Client: The target is a glutathione S-transferase family protein from Halomonas: MPLSSGAIWRRHLLPSSPAARAQVDQWLSFIVTEMEQPLWNQAKHKFALPTDKRVPAILPVCAWEFQRALSALERRYNGQENLVGNTFTLADLFLTHTLSWAVSMKHRLPEPLLAYRERHIQRAAMARAIEKEQAAAES

The starting design is an 85-residue minibinder: DDDDDDEDEEILARIRELFAEVRRLGGSNPEEVYNLFEEAYELIMELLANVDDEKFSPKLFEFFHQFMQEFYAFDEKVSEEERRR

Predicted starting complex, target first:
């Protein structure tokens, strides 16, 4: 079995334990339905739809719906490094993506969620930098 | 500024290539497919680190959901093969 020097997330993105898998599924369902949908509607009516299909009046509603979802997320997030167990899963990937999307759409995030996002982005950047250094050394 | 947009598009093009290779390999070489997903993940996270353009986020939305679909499909194939052994 080959050892990968920076790839700890293998086989853990969708854990095999039924309880852990159910927790990942619950997080993904919340993120995709409650958090992404207001962001996607905001993006559609701001710039992704043809101009004649946009309804600018819904943009404040999108912002309100996202803040409501963010409040619900805050009640579920307890400062843990990973959402499910001790490993990075699809739930972490999706939440990090969705929080990054929210930042790009100029939403204000609570400090703990900003820190959560930064930790996962920094971890990925560190792993990539190490891989680039190893590849350069072997060439 | 124009060069930055081209770099992001090159990263997205690379991610598309990785997904095509994942589909080509399927369950026949799972270690290689895991490596392809790791590269795609790292590229996606690199794009997320530089999210200063709100128009860029809809492009990532589509790629991120494609990542999920490809990974679930791959995980299902690997699980089926493990059960047959």
């Amino acid at each position: 079995m080959p050892l990968s020097s920076g790839a700890i997330w293998r086989r853990h993105l969708l854990p095999s334990s039924p309880a852990a898998r159910a927790q990942v599924d619950q997080w993904l369902s919340f993120i995709v339905t409650e958090m992404e949908q207001p962001l996607w509607n905001q993006a559609k009516h701001k710039f992704a739809l043809p101009t004649d299909k946009r309804v600018p009046a819904i943009l404040p509603v999108c912002a309100w719906e996202f803040q409501r979802a963010l409040s619900a997320l805050e009640r579920r997030y307890n400062g843990q490094e990973n959402l499910v167990g001790n490993t990075f899963t699809l739930a972490d990937l999706f939440l990090t993506h969705t929080l990054s999307w929210a930042v790009s759409m100029k939403h204000r995030l609570p400090e703990p969620l900003l820190a959560y996002r930064e930790r996962h982005i920094q971890r990925a950047a560190m792993a990539r930098a190490i891989e680039k250094e190893q590849a350069a050394a072997e060439s | 500024d124009d060069d930055d947009d081209d770099e992001d598009e090159e990263i997205l093009a690379r991610i598309r290539e990785l997904f095509a290779e994942v589909r080509r390999l399927g369950g026949s070489n799972p270690e290689e497919v895991y490596n392809l997903f790791e590269e795609a993940y790292e590229l996606i996270m690199e794009l997320l680190a530089n999210v200063d353009d709100e128009k860029f986020s809809p492009k990532l939305f589509e790629f991120f959901h494609q990542f999920m679909q490809e990974f679930y499909a791959f995980d299902e194939k690997v699980s089926e093969e493990e059960r047959r052994r």

How does it sit?

Consultant: Its second and third helices lie across a largely helical surface. In the middle, binder Tyr41, Met45, Phe64 and Phe67 meet a hydrophobic patch around target Leu90, Leu93 and Phe94, with salt bridges toward the edges. All structures here are computed, and each outcome comes from comparing predicted interfaces rather than from measurement.

Client: With that as the baseline, what about Lys55 to Glu? The lysine rests on target Phe47.

Consultant: The variant ranks about the same. Glutamate also lies against Phe47, suggesting that this contact depends little on charge. The baseline stays.

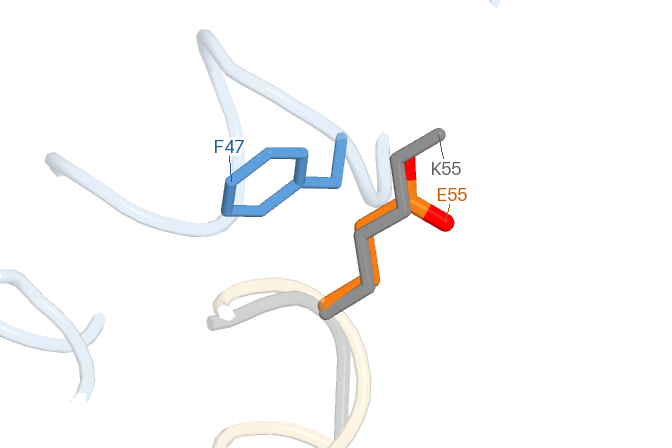
Lys55 to Glu beside target Phe47, with the old side chain gray, the new one orange and target residues blue. Only one of the repeated predictions is pictured each time, with dashes for its possible hydrogen bonds; some don't hold up in repeat predictions, and the text doesn't count them.

Client: And Glu42 to Asp? The glutamate packs against target Arg128, near the like charge of target Glu131.

Consultant: Predicted affinity holds steady. The shorter acid has the same neighbors, so it probably inherits both the attraction and the repulsion. The edit is not kept.

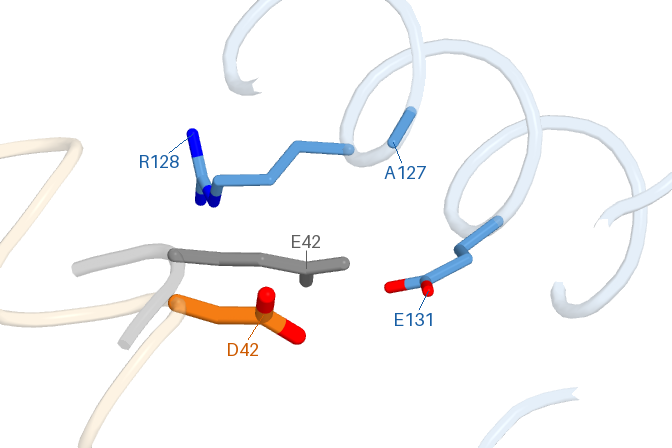
Glu42 to Asp with target Ala127, Arg128 and Glu131.

Client: Asp75 touches target Leu14 and forms a salt bridge with target Arg21. What does Asp75 to Glu do?

Consultant: The ranking hardly moves, and the baseline stands. Glutamate keeps Leu14 but loses the bridge, which may therefore contribute little.

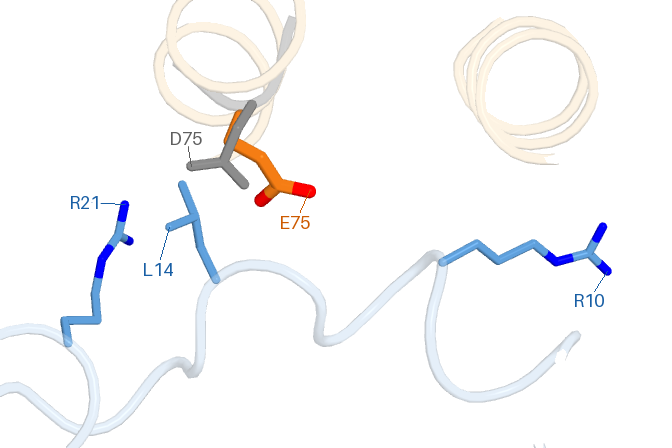
Asp75 to Glu with target Arg10, Leu14 and Arg21.

Client: Take Asp53 to Trp, Lys55 to Ile and Met68 to Val together. The old residues graze target Ser104, rest on target Phe47 and meet target Phe94, respectively.

Consultant: That variant is predicted to bind more weakly and is dropped. Trp53 spreads over target His97, Ser100, Trp101 and Ser104, Val68 keeps Phe94, and Ile55 has no lasting contact. The extra packing brings no net gain, though no single edit can be blamed.

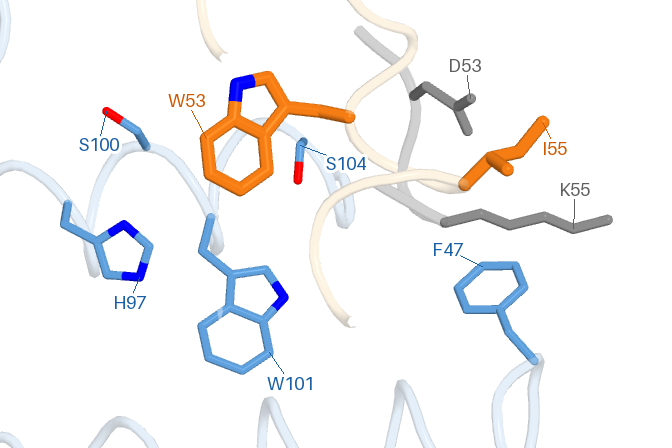
Asp53 to Trp and Lys55 to Ile with target Phe47, His97, Ser100, Trp101 and Ser104.

Client: What about Phe61 to Trp, Phe71 to Tyr and Asp75 to Phe? On the target, Phe61 meets Glu36 and Trp101, Phe71 meets Leu13 and Leu14, and Asp75 has its Leu14 and Arg21 contacts.

Consultant: The set ranks worse and is left behind. Its placement is too uncertain to assign contacts. Every edit adds bulk, so crowding is one possible cause.

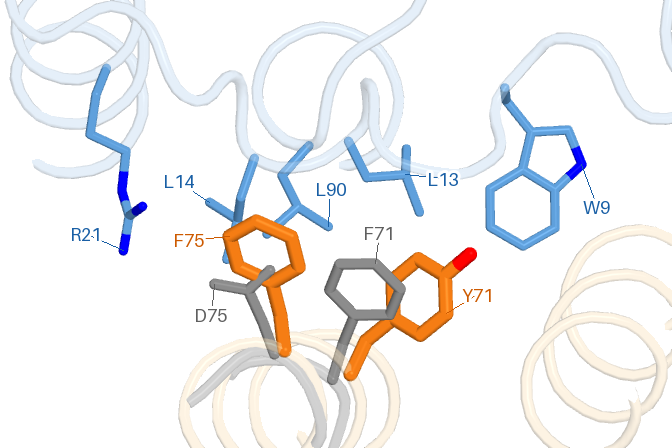
Phe71 to Tyr and Asp75 to Phe, laid onto the earlier design's pose, with target Trp9, Leu13, Leu14, Arg21 and Leu90.

Client: Consider Glu38 to Asn, Pro58 to Tyr and Asp75 to Leu. Glu38 lies on target Trp9 near Glu131, Pro58 sits against target Trp40 and Phe47, and Asp75 is as before.

Consultant: Predicted affinity falls sharply, so the baseline stays. No reliable pose emerges. Tyrosine may be too large for the proline's niche, but the other edits could equally be responsible.

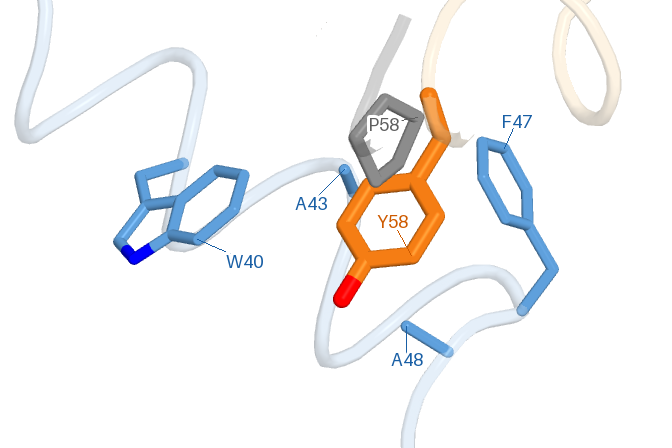
Pro58 to Tyr with target Trp40, Ala43, Phe47 and Ala48.

Client: And Glu42 to Asp with Leu48 to Lys and Phe64 to His? Besides Glu42 on target Arg128, Leu48 packs against target His97 and Ser100, and Phe64 against target Leu93, Phe94 and His97.

Consultant: The combination is computed to be unfavorable and is discarded. Asp42 forms a salt bridge with Arg128, and Lys48 and His64 both hydrogen-bond to His97, but their positions lose Ser100 and Leu93. Since Asp42 alone is neutral, the likelier cost is burying polar groups in place of hydrophobic ones.

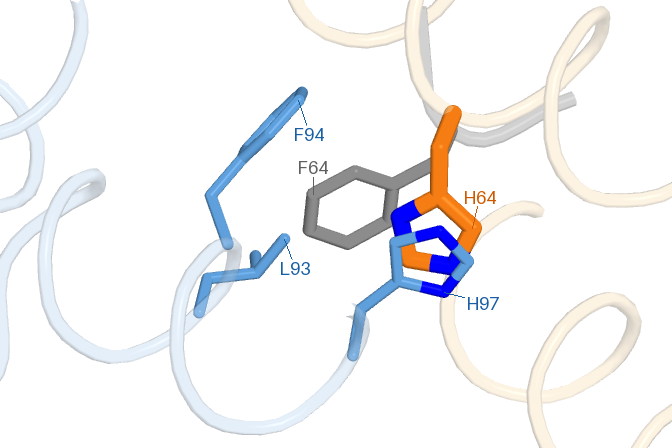
Phe64 to His with target Leu93, Phe94 and His97.

Client: What about Leu48 to Tyr alone? Along with that packing, the leucine's backbone hydrogen-bonds to target Arg117.

Consultant: It ranks level with the baseline, which remains. Tyrosine preserves those contacts and adds a hydrogen bond to target His97. Gains and losses elsewhere may cancel: binder Ser57 gains a bond to target Trp101, while binder Tyr72 loses one to target Asp25.

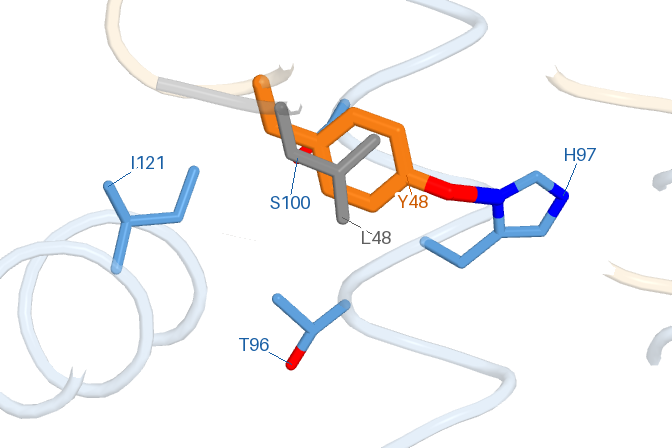
Leu48 to Tyr with target Thr96, His97, Ser100 and Ile121.

Client: How does Glu38 to Met fare, replacing the acid on target Trp9 near Glu131?

Consultant: Predicted binding is essentially unchanged, and the edit is not adopted. Methionine removes the like-charge pairing and trades Trp9 for target His12 and Leu13, apparently an even exchange.

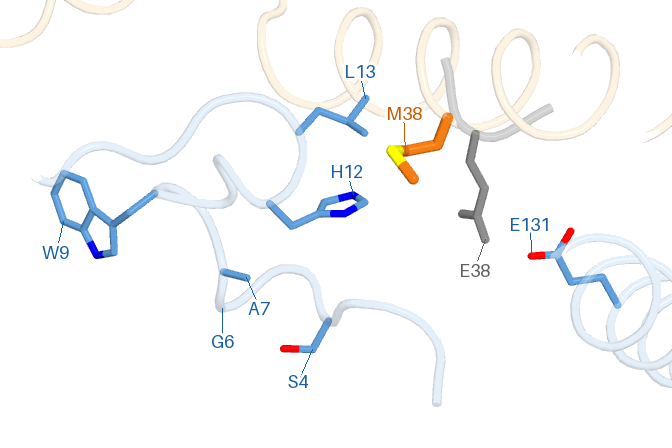
Glu38 to Met with nearby target residues including Trp9, His12, Leu13 and Glu131.

Client: Now Leu12 to Met, Ile44 to Leu and Phe64 to Val. The first two have no stable target contact, while Phe64 lies on target Leu93, Phe94 and His97.

Consultant: This variant is predicted to bind far more tightly and becomes the baseline. Val64 retains Phe94 and His97, Met12 and Leu44 still make no steady contact, and binder Phe67 reaches target Leu13. A smaller hydrophobic residue might let the helices seat better, or internal packing might improve. The contacts do not settle it, and the credit belongs to the whole set.

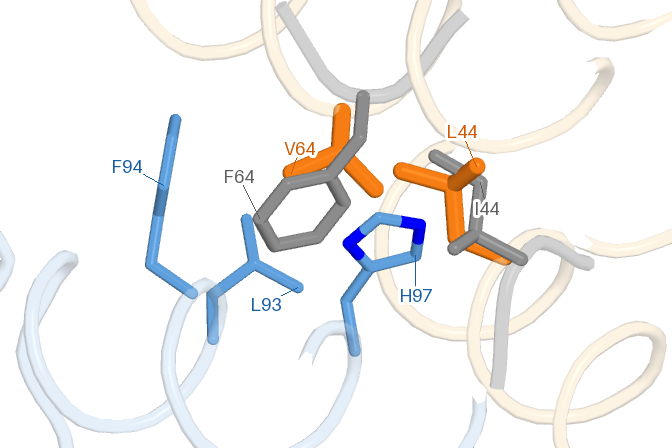
Phe64 to Val and Ile44 to Leu with target Leu93, Phe94 and His97.

Client: In this baseline, binder Phe37 has no persistent target contact. What happens with Phe37 to Ile?

Consultant: It ranks far worse and is rejected. Isoleucine makes no steady contact either, but the pose shifts: binder Tyr34 leaves target Arg10, and binder Glu38 and Tyr41 leave target Trp9. The ring may support the helix arrangement that presents those residues.

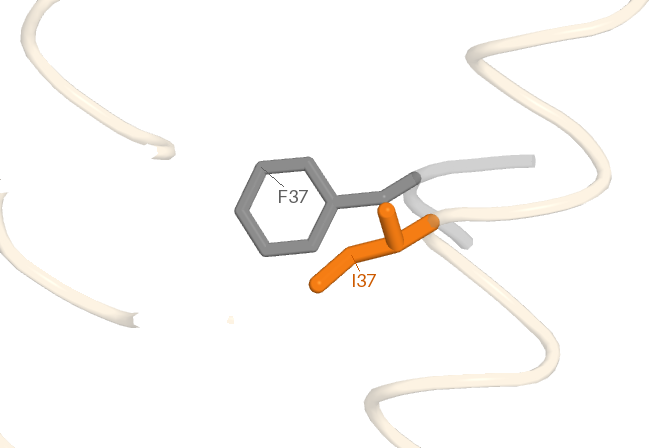
Phe37 to Ile, with the old binder laid onto the new pose and no target residue close enough to draw.

Client: What about Glu38 to Lys, reversing the charge beside target Trp9 and Glu131?

Consultant: The computed effect is neutral, so Glu38 stays. Lysine keeps Trp9 and forms a salt bridge with Glu131. However, binder Glu54 loses its bridge to target Lys46, and binder Lys55 and Pro58 leave target Phe47, possibly offsetting the gain.

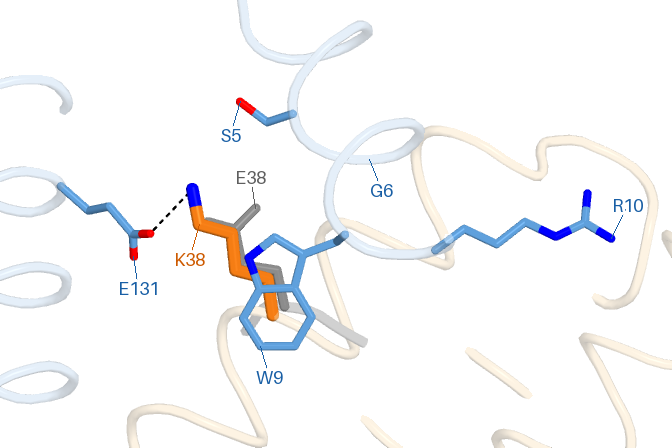
Glu38 to Lys with target Ser5, Gly6, Trp9, Arg10 and Glu131.

Client: Take Glu54 to Asp, Pro58 to Glu and Phe67 to Tyr. On the target, Glu54 pairs with Lys46 and touches Phe47 and Met105, Pro58 meets Trp40 and Phe47, and Phe67 meets Leu13, Leu90 and Leu93.

Consultant: Predicted affinity falls a long way, and none is kept. Asp54 only brushes target Ser104 and Lys106, Glu58 has no settled contact, and Tyr67 keeps the same leucines. Losing the hold around Phe47 is a plausible cause, as is placing a hydroxyl among leucines.

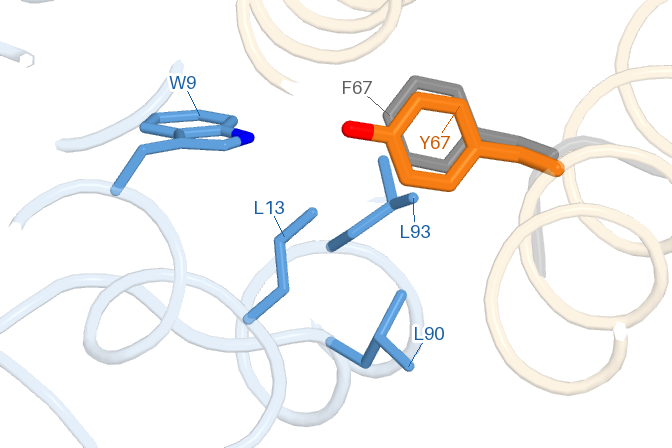
Phe67 to Tyr with target Trp9, Leu13, Leu90 and Leu93.

Client: And Phe61 to Leu? The ring now touches target Glu36, His97 and Trp101.

Consultant: The two designs rank about equally, leaving the baseline in place. Leucine reaches the same partners, so an aromatic ring seems unnecessary here.

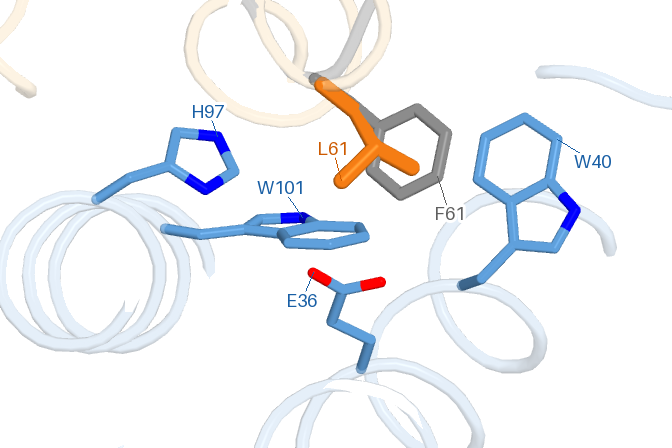
Phe61 to Leu with target Glu36, Trp40, His97 and Trp101.

Client: What does Pro58 to Val do against target Trp40 and Phe47?

Consultant: It is computed to be favorable and is carried into the baseline. Valine holds both rings and adds target Trp101, while binder Val64 gains target Leu93. A compact hydrophobic side chain probably fills this aromatic niche well, and valine also restores the backbone NH that proline lacks.

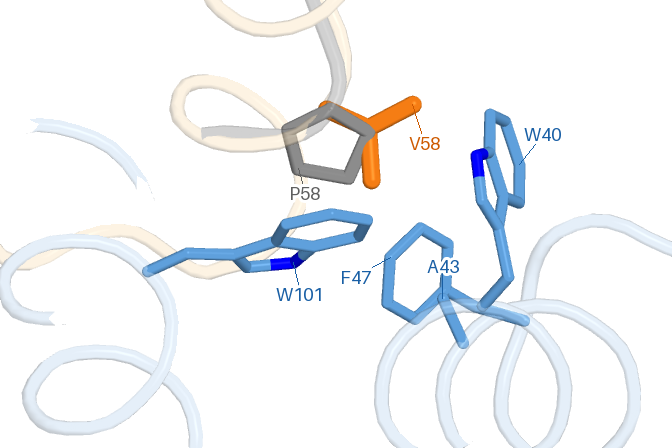
Pro58 to Val with target Trp40, Ala43, Phe47 and Trp101.

Client: What about Glu42 to Asp on this baseline? The glutamate still lies against target Arg128, near Glu131.

Consultant: Here predicted affinity rises, and the edit joins the baseline. Aspartate forms a salt bridge with target Arg123, packs against target Ala124 and Arg128, and escapes Glu131. Binder Tyr34 gains target Trp9, His12 and Leu13, although binder Asn35 and Glu38 lose target Arg10. The same edit is neutral in the starting design, so its benefit seems to depend on the intervening changes.

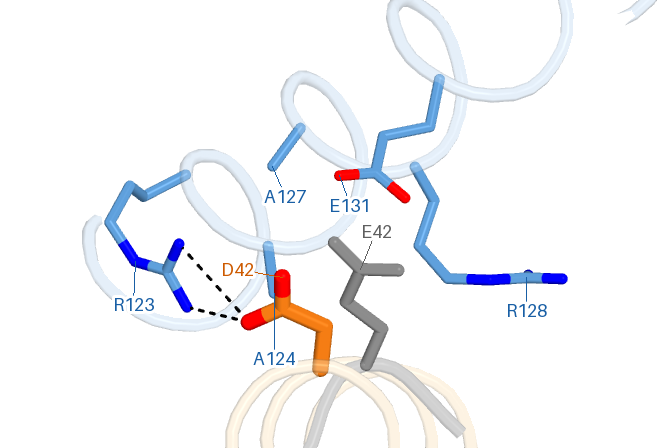
Glu42 to Asp with target Arg123, Ala124, Ala127, Arg128 and Glu131.

Client: And Tyr41 to His? The tyrosine packs against target Leu13, Phe88, Thr89 and Leu93, hydrogen-bonding to the backbone of the last two.

Consultant: The variant is predicted to bind more weakly, so tyrosine stays. Histidine touches only target Trp9 and Phe88, and binder Tyr34 loses its newly gained packing. The shorter ring probably cannot reach the backbone groups that the hydroxyl does.

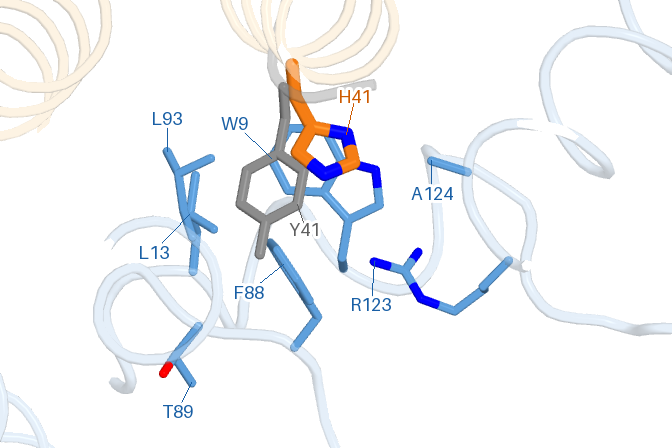
Tyr41 to His with nearby target residues including Trp9, Leu13, Phe88, Thr89 and Leu93.

Client: Binder Glu38 now hydrogen-bonds to target His12. How does Glu38 to Lys fare here?

Consultant: Again the ranking barely changes, and the baseline holds. Lysine finds no regular partner, which suggests the His12 bond is dispensable.

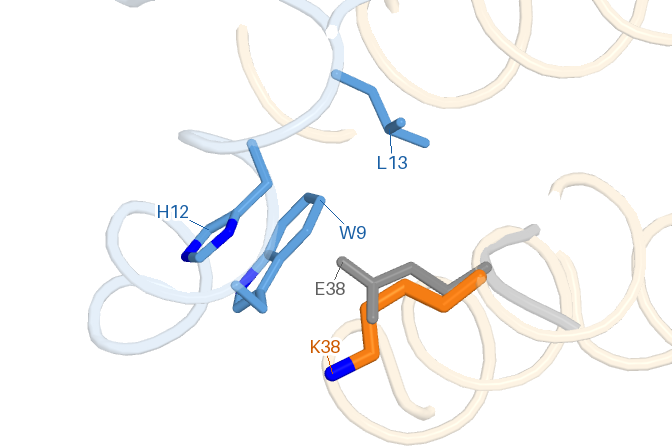
Glu38 to Lys with target Trp9, His12 and Leu13.

Client: What about Tyr34 to Gln? The tyrosine packs against target Trp9, Arg10, His12 and Leu13, and hydrogen-bonds to the backbone of all but Arg10.

Consultant: It ranks worse and is not kept. Glutamine packs against target Gly6 and Trp9 and bonds to their backbone, but misses His12 and Leu13. Binder Tyr41 also loses target Thr89. The amide apparently cannot replace a broad ring with a well-placed hydroxyl.

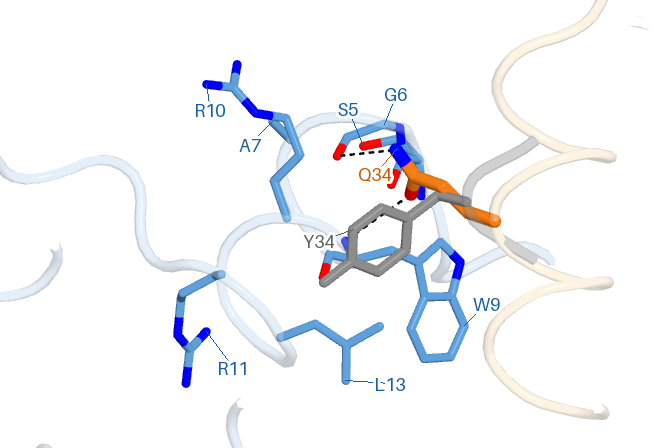
Tyr34 to Gln with nearby target residues including Gly6, Trp9, Arg10 and Leu13.

Client: Which design is best overall?

Consultant: The one carrying Leu12 to Met, Glu42 to Asp, Ile44 to Leu, Pro58 to Val and Phe64 to Val. It ranks far better than the start, with a confidently predicted interface: DDDDDDEDEEIMARIRELFAEVRRLGGSNPEEVYNLFEEAYDLLMELLANVDDEKFSVKLFEFVHQFMQEFYAFDEKVSEEERRR

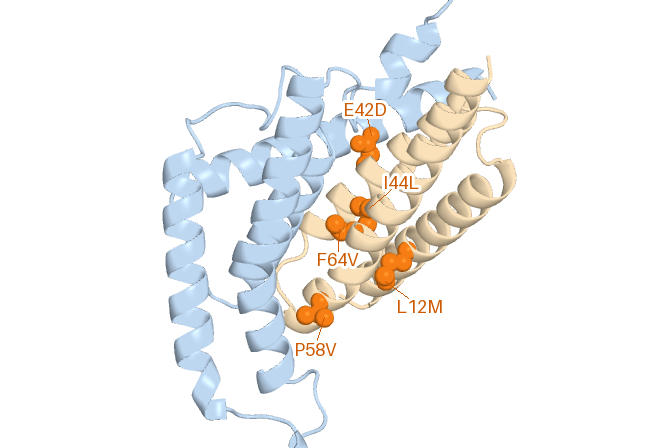
The final complex, with the target pale blue, the binder pale orange and side chains that differ from the start as orange spheres.

Client: So what does this target want from a binder?

Consultant: The predictions favor a hydrophobic center of modest bulk. Binder Leu44, Met45, Val64, Phe67 and Met68 cover the patch around target Leu90, Leu93 and Phe94, although Leu44 and Val64 are supported only as a set with Met12. Valine suits binder position 58, among target Trp40, Phe47 and Trp101. Position 48 accepts leucine or tyrosine, and position 61 phenylalanine or leucine.

They also favor tyrosines at binder positions 34 and 41, combining packing with hydrogen bonds to the target backbone, and phenylalanine at 37, probably as structural support. A short acid at 42 suits target Arg123 and Arg128 once the other kept edits are present. Binder positions 38 and 55 tolerate charge reversal.

The predictions argue against swapping Tyr34, Phe37 or Tyr41 for smaller residues. More tentatively, since the evidence comes from combined edits, they disfavor polar groups in the hydrophobic center, a bulky or charged residue at 58, and several enlargements at once along the third helix. An added salt bridge or hydrogen bond is not enough by itself to raise predicted affinity.